# Side-chain preferences of an antibody Fv against a fungal cystatin domain

The starting design was an antibody Fv modelled against a cystatin domain-containing protein from Mortierellaceae. All structures and binding outcomes described here were computational predictions, and none was measured.

Target sequence: MSSPGGIGKPKPIDKNHPLTKSDPDLKRILHQLSSQIQSAYIRAASIADSSPTFTPVSYATQVVAGTNYYVKLRVTQHGWNGQNCGGGKHDGKEYCHIKIFYQPWTNTTELTGISVRKTKNDPFEYDMPAP

Starting design: VH: QVQLVQSGAEVKKPGSSVKVSCKASGYSFDLSSASWVRQAPGQGLEYLGIINILSGYLNYNEKFKGRVTITADKSTSTAYMELSSLRSEDTAVYYCARQELIISPRSEDKMVWGQGTMVTVSS VL: DVVMTQSPLSLPVTLGQPASISCRSSQSLVDYRGDSQLYWFQQRPGQSPRRLIYKASTRDSGVPDRFSGSGSGTDFTLKISRVEAEDVGVYYCMQVLQPPQTFGQGTKLEIK

In silico complex, binder last:
Amino acid sequence: MSSPGGIGKPKPIDKNHPLTKSDPDLKRILHQLSSQIQSAYIRAASIADSSPTFTPVSYATQVVAGTNYYVKLRVTQHGWNGQNCGGGKHDGKEYCHIKIFYQPWTNTTELTGISVRKTKNDPFEYDMPAP
Amino acid sequence: QVQLVQSGAEVKKPGSSVKVSCKASGYSFDLSSASWVRQAPGQGLEYLGIINILSGYLNYNEKFKGRVTITADKSTSTAYMELSSLRSEDTAVYYCARQELIISPRSEDKMVWGQGTMVTVSS
Amino acid sequence: DVVMTQSPLSLPVTLGQPASISCRSSQSLVDYRGDSQLYWFQQRPGQSPRRLIYKASTRDSGVPDRFSGSGSGTDFTLKISRVEAEDVGVYYCMQVLQPPQTFGQGTKLEIK
Repeated sequence: MSSPGGIGKPKPIDKNHPLTKSDPDLKRILHQLSSQIQSAYIRAASIADSSPTFTPVSYATQVVAGTNYYVKLRVTQHGWNGQNCGGGKHDGKEYCHIKIFYQPWTNTTELTGISVRKTKNDPFEYDMPAP
Repeated sequence: QVQLVQSGAEVKKPGSSVKVSCKASGYSFDLSSASWVRQAPGQGLEYLGIINILSGYLNYNEKFKGRVTITADKSTSTAYMELSSLRSEDTAVYYCARQELIISPRSEDKMVWGQGTMVTVSS
Repeated sequence: DVVMTQSPLSLPVTLGQPASISCRSSQSLVDYRGDSQLYWFQQRPGQSPRRLIYKASTRDSGVPDRFSGSGSGTDFTLKISRVEAEDVGVYYCMQVLQPPQTFGQGTKLEIK
């Protein structure tokens, strides 16, 4: 069990552990924030002429007055002109971490952090740059 | 423009139940939360509970434990509050209030209140 | 439960003069983001409550700028810089940091 102020143990998101079963609120939240996540990533990664997409691969929770979600996203870059770093997608996988504050009794769902250029094994961090 | 219209005034006997409705118009009911607050004559405001329509999150004030049931019907955009085992002390105006989804730190938080429903409990 | 205590409970004010209402919580209302989760409401005679302020200091849309909220943690103040006749009513603070949400007792503002 996570304690107050501590990030809980990460849970995988894959074919055997779909968000629809493990945390349907988070599944909906990621849909709701999809535009904000994309915009925040583009700003933080300082990219242009790009249409990144994101695949959630793991998450953790932190009990606050509400819930903080920490989500690891695998990033897939799509160049509209074919000029994204062509070699990067086939040999390396890029990740980012996001942090979301969820408080249902105030109907609040807020992207509060994003950290880019992560690797698969980077742990979640309390402090992430603001989106 | 969001409007919340509550059901009409009710007179009830002790031991019975009342169910107050709160119908939303003017925006998406499914993306909101509905809270219930009451006010006895000449008294302050008292929280009863809340439902987040989309997530199904529910919370009740433990003072009313077992007597309050809050539900929502998405097809009619209506939230309900039922109070059972009524007592004379439950005589009050019952209000619903709604908050829209807040998804950005710069989003304008909006909160709207219904007109209130007088419930009088007397023998 | 978080106890909210308002003072004064009755506040007679001369038109055009400032008014100040205090609200104290039994525990800190600061969330992890650093925001104080406190609302201020106005209830005019015979009407439903209307939220004036959220997050201790942010005015709702359409609320006149003569209303301001301040404070953080456990001590909060609602100020009306120049009281008008339409400001008569009861003012409530409410914490929304954690359920159950709780209200202060109310402060009745009247014109002298």

Residues are numbered sequentially along each chain; antibody residues carry a VH or VL prefix, and unprefixed residues belong to the target.

The Fv sat around the target segment from Pro104 to Asn107. VH Ile50, VH Tyr57 and VL Pro99 surrounded Trp105, while VH Asn52 and the backbone of CDR-H1 and CDR-H3 hydrogen-bonded to Asn107. On the flanks, VH Leu54 rested on Arg28, and VL Arg33 formed a salt bridge with Glu110.

## 1. VH N52L, E100H and P105H

This triple mutant was far inferior to the starting design by the score. VH Asn52 had hydrogen-bonded to Asn107 and the Pro104 backbone, which a leucine side chain cannot do. VH Glu100 had bonded to Asn107 through its backbone, and VH Pro105 had touched Glu110. No reliable pose emerged, and the three effects could not be separated.

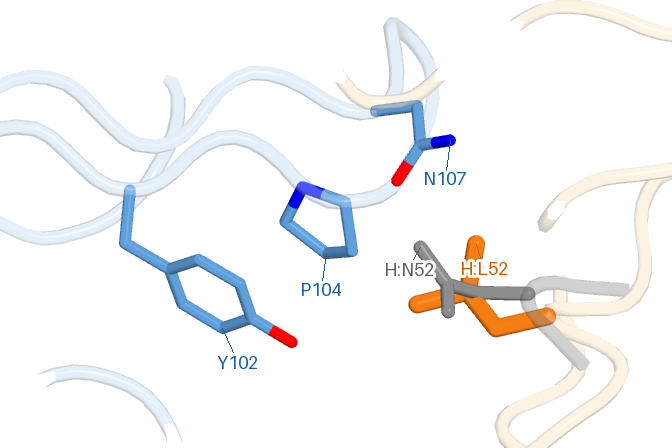
VH N52L overlaid on the earlier pose near Tyr102, Pro104 and Asn107, with the old side chain gray, the new orange and the target blue. Here and below, any dashes link polar atoms that lie close in one sampled model; the description keeps to bonds found in a majority of the models.

## 2. VH Y57M

By the score, VH Y57M was also far inferior. The tyrosine had lain against Pro104 and Trp105, and the mutant could not be placed with confidence. A flexible methionine probably substituted poorly for a flat ring against these cyclic residues.

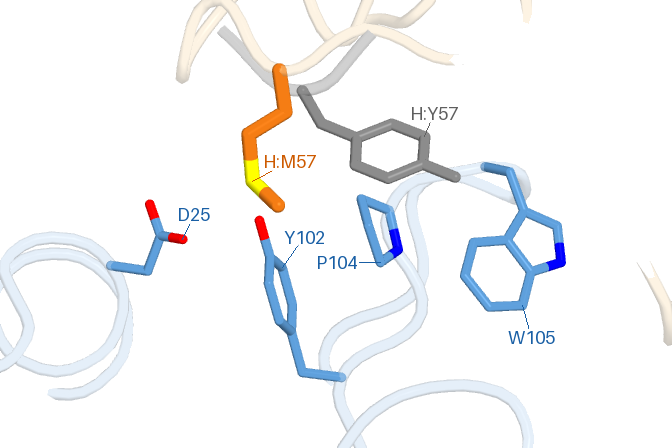
VH Y57M on the earlier pose, with Asp25, Tyr102, Pro104 and Trp105.

## 3. VL Y32S

VL Y32S proved far superior and replaced the starting design as the baseline. Tyrosine had packed against Val64, Asn68 and Lys99; serine kept the Val64 contact and hydrogen-bonded to Asn68. VL Asp31 now reached Phe101, while VH Ser104 paired its backbone with that of Thr109 and replaced VH Pro105 against Glu110. The small polar residue may have let the loops settle closer to the target's strands.

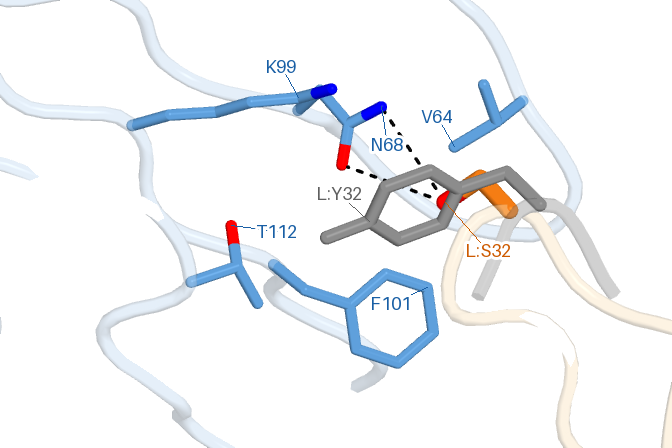
VL Y32S among Val64, Asn68, Lys99, Phe101 and Thr112.

## 4. VH L31T, Q99Y and I102M

Together, these mutations scored far below the baseline. All three original residues had made backbone hydrogen bonds to Asn107, and VH Ile102 also to Thr109. VH Thr31 and VH Met102 kept no stable contact, and VH Tyr99 merely packed against Thr106 and Asn107. A new bond from VH Ser33 to the Pro104 backbone apparently did not compensate.

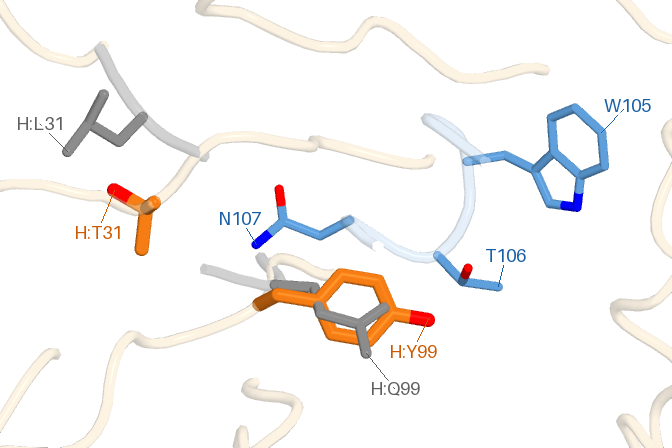
VH Q99Y and L31T beside Trp105, Thr106 and Asn107.

## 5. VH I103L

VH I103L left the score essentially unchanged and was not retained. Leucine stayed against Thr109 but exchanged Gln32 for Leu33. VH Pro105 regained Glu110 as VH Ser104 lost its contacts, suggesting an even trade between two similarly sized hydrophobic side chains.

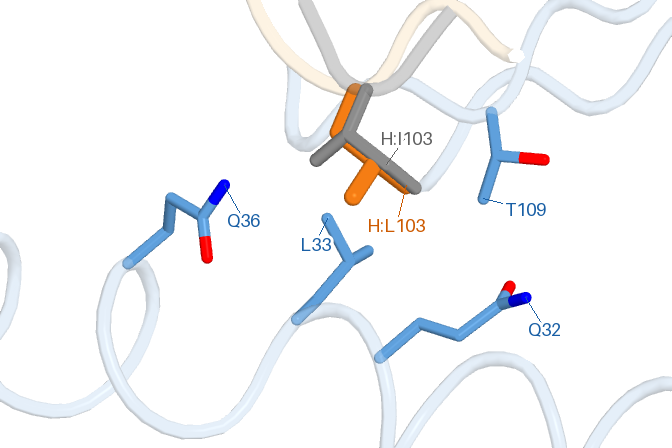
VH I103L with Gln32, Leu33, Gln36 and Thr109.

## 6. VH N52L and S104K with VL S32W

This combination was far inferior by the score. VH Leu52 touched Pro104 and Asn107 without the former hydrogen bonds, whereas VH Lys104 preserved the serine's contacts. VL Trp32 spread across Val64, Lys99, Phe101 and Thr112 but gave up the Asn68 bond, and VH Tyr57 left Trp105. The added bulk seemingly could not replace the polar contacts, though no single mutation could be blamed.

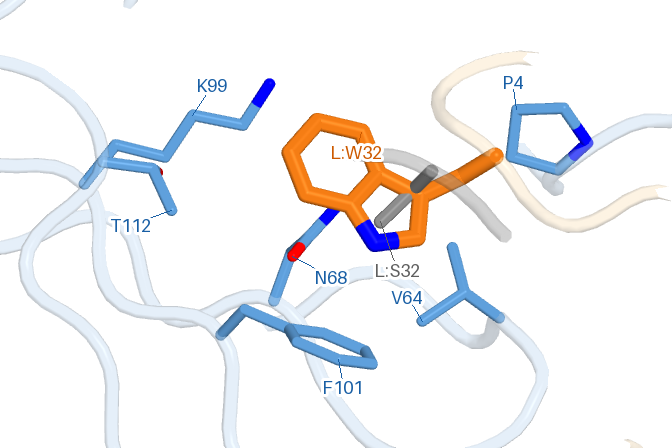
VL S32W near Val64, Asn68, Lys99, Phe101 and Thr112.

## 7. VH Y57W

VH Y57W gave a far inferior score. No dependable pose showed what replaced the tyrosine's packing on Pro104 and Trp105. Read alongside step 2, the result suggested that the site required a particular ring shape rather than any hydrophobic or aromatic group.

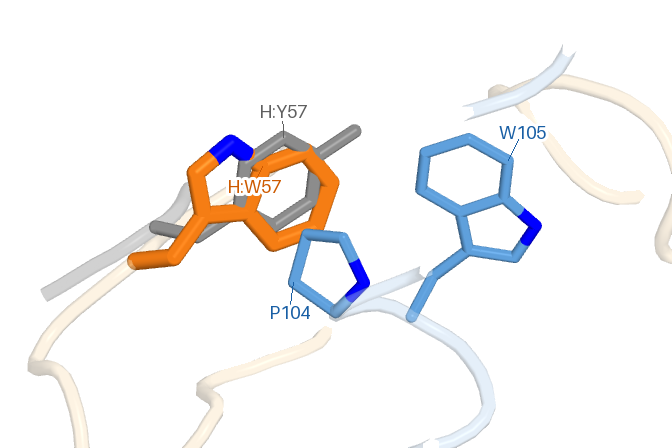
VH Y57W beside Pro104 and Trp105.

## 8. VH Q99H and L101Y with VL D31V

The score placed this variant as inferior to the baseline. Each new residue kept its predecessor's partners: Thr106 and Asn107 for VH His99, Asn107 for VH Tyr101, and Phe101 for VL Val31. However, VL Ser32 parted from Val64 and VL Arg33 from Thr112, so a looser CDR-L1 may have contributed.

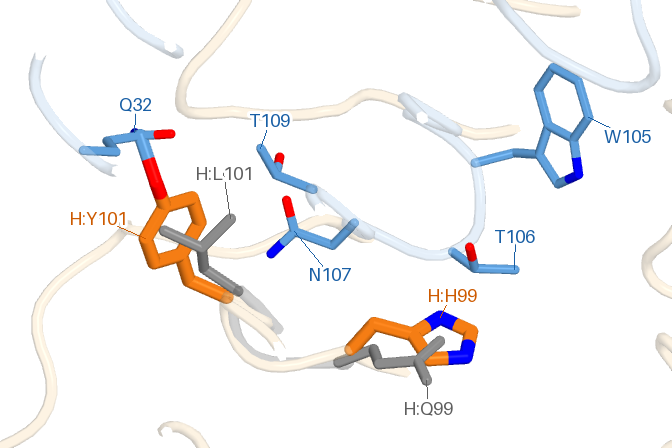
VH L101Y and Q99H with Gln32, Trp105, Thr106, Asn107 and Thr109.

## 9. VH I50Y

With VH I50Y, the design was far inferior. Isoleucine had packed directly against Trp105, and the mutant's placement was uncertain. The longer, rigid tyrosine plausibly intruded on space needed by the target's indole ring.

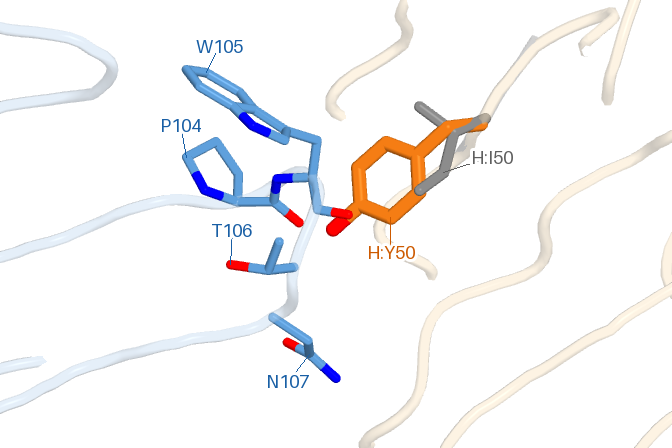
VH I50Y on the earlier pose, with Pro104, Trp105, Thr106 and Asn107.

## 10. VH Q99S

VH Q99S scored about level with the baseline, which was kept. Serine lost the glutamine's packing on Thr106 but retained the backbone hydrogen bond to Asn107, implying that the main chain supplied the more important contact here.

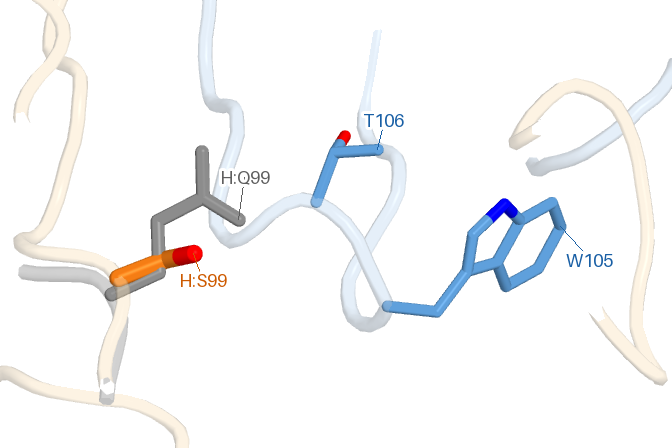
VH Q99S near Trp105 and Thr106.

## 11. VL R33K

VL R33K was far inferior by the score. Lysine preserved both the Glu110 salt bridge and the packing on Phe101 and Thr112. Its neighbours fared worse: VL Asp31 left Phe101, and the hydrogen bonds from VL Ser32 to Asn68 and VL Gln37 to Gln103 disappeared, although VH Ser55 gained one to Tyr102. Arginine's broad guanidinium group may have positioned CDR-L1 in a way that charge alone could not.

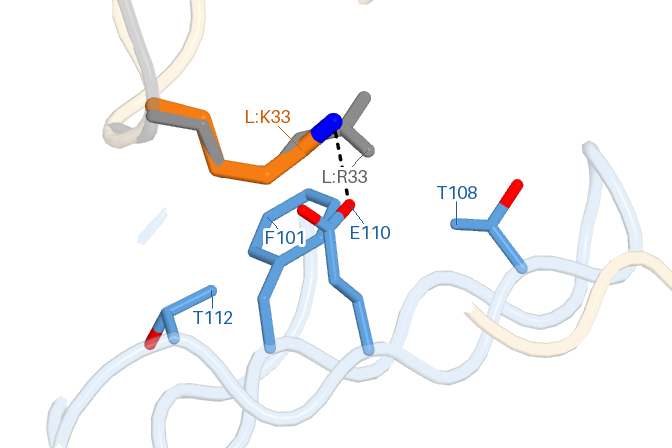
VL R33K with Phe101, Thr108, Glu110 and Thr112.

## 12. VL Q101Y

Introducing VL Q101Y produced a far inferior score. Glutamine had only grazed Trp105, and the mutant yielded no trustworthy pose. As in step 9, a bulky ring may have crowded the tryptophan.

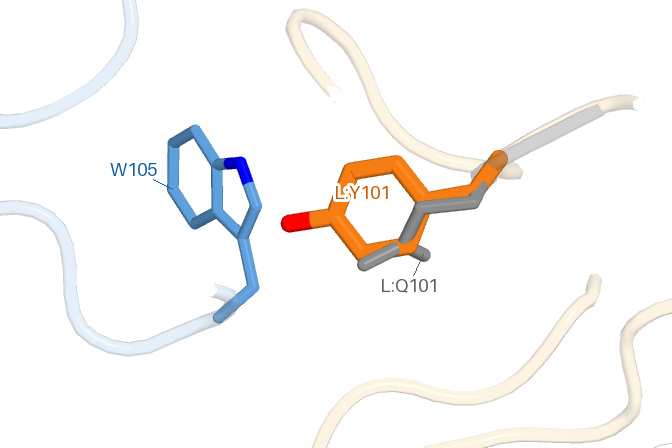
VL Q101Y on the earlier pose, beside Trp105.

## 13. VH L54Q

VH L54Q was superior by the score and joined VL Y32S in the baseline. Glutamine maintained the leucine's packing on Arg28 and added a hydrogen bond to Gln32. Its amide probably suited this polar helix face better than a purely hydrocarbon side chain.

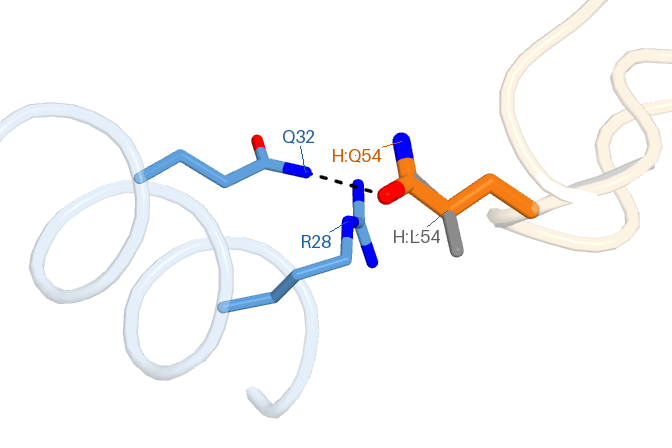
VH L54Q with Arg28 and Gln32.

## 14. VH N52Y, Y57L and I102E

Against the new baseline, this set was far inferior. It removed the amide bonded to Pro104 and Asn107 and the ring lying on Pro104 and Trp105, and placed a charge where CDR-H3 had paired with the Asn107 and Thr109 backbone. The resulting pose was too uncertain to interpret.

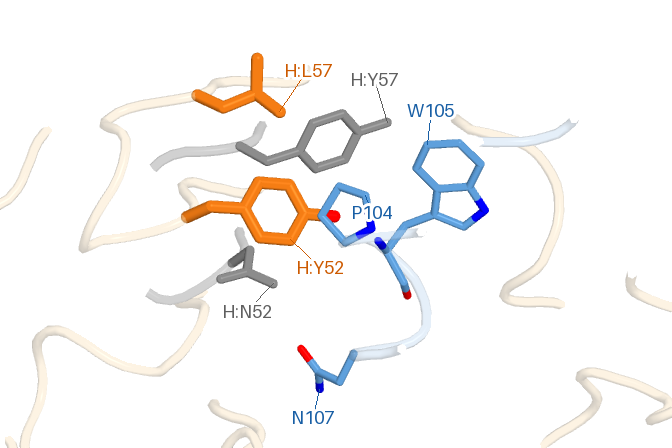
VH Y57L and N52Y near Pro104, Trp105 and Asn107.

## 15. VH N52Y

On its own, VH N52Y again scored far below the baseline. It also lacked a reliable pose, so this mutation sufficed for a large loss without its partners from step 14. Tyrosine was presumably too large to reproduce the short asparagine bridge between Pro104 and Asn107.

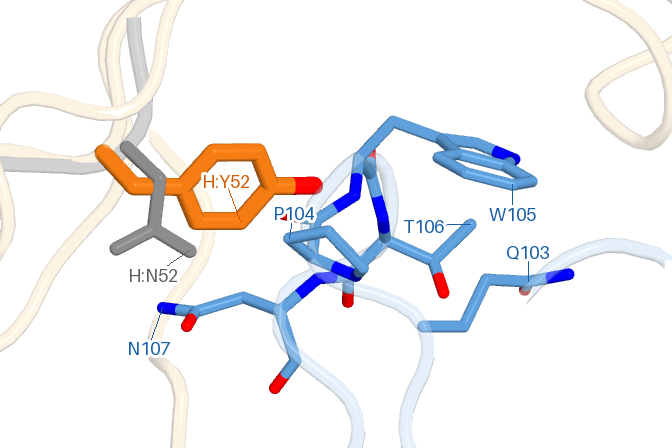
VH N52Y on the earlier pose, with Gln103 through Asn107.

## 16. VH A34I and I103L with VL Q101L

This variant was superior by the score, and all three mutations were retained. VL Leu101 packed against Trp105, which glutamine had scarcely reached. VH Leu103 kept the Thr109 contact, adding packing on Gln32 and a backbone hydrogen bond to Gln36. As in step 5, VH Ser104 lost its contacts and VH Pro105 met Glu110. Neither VH Ala34 nor VH Ile34 steadily touched the target. Better enclosure of Trp105 was a plausible explanation, since VH I103L had been neutral on an earlier baseline, but no variant isolated the cause.

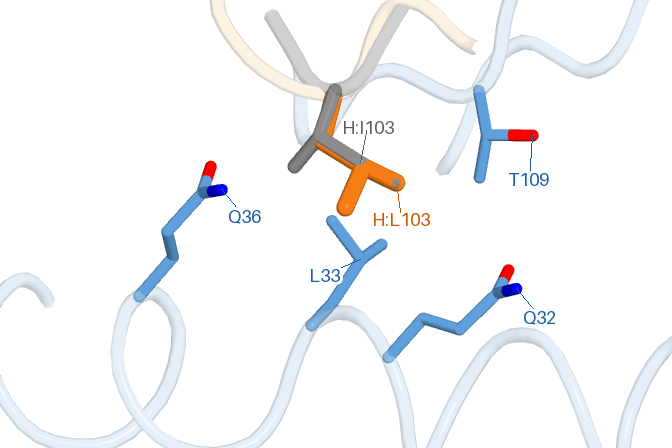
VH I103L among Gln32, Leu33, Gln36 and Thr109.

## The final design and the target's preferences

The best design came from step 16 and was far superior to the start by the score, with a confidently predicted interface. It carried VH A34I, L54Q and I103L together with VL Y32S and Q101L.

Final design: VH: QVQLVQSGAEVKKPGSSVKVSCKASGYSFDLSSISWVRQAPGQGLEYLGIINIQSGYLNYNEKFKGRVTITADKSTSTAYMELSSLRSEDTAVYYCARQELILSPRSEDKMVWGQGTMVTVSS VL: DVVMTQSPLSLPVTLGQPASISCRSSQSLVDSRGDSQLYWFQQRPGQSPRRLIYKASTRDSGVPDRFSGSGSGTDFTLKISRVEAEDVGVYYCMQVLQPPLTFGQGTKLEIK

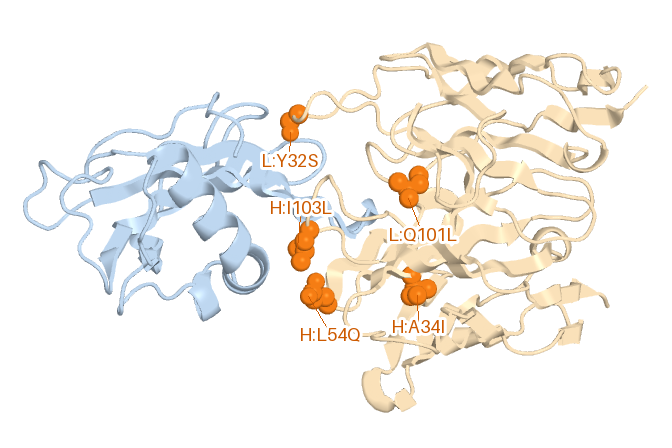
The final complex, with the target pale blue, the Fv pale orange and side chains differing from the start as orange spheres.

The predictions favored a close-fitting pocket for Trp105, lined by VH Ile50, VH Tyr57, VL Pro99 and possibly an aliphatic residue at VL 101. They also favored a hydrogen-bond network on Asn107, supplied by the compact amide of VH Asn52 and the backbone at VH 31, 99, 100 and 102. On the flanks, the preferred choices were a small polar serine at VL 32 facing Asn68, arginine at VL 33 facing Glu110, and glutamine at VH 54 facing Gln32. Serine at VH 99 and leucine at VH 103 were tolerated.

The predictions disfavored tyrosine at VH 50, VH 52 or VL 101, large aromatics at VL 32, methionine or tryptophan at VH 57, lysine at VL 33, and combinations that broke the hydrogen bonds to Asn107.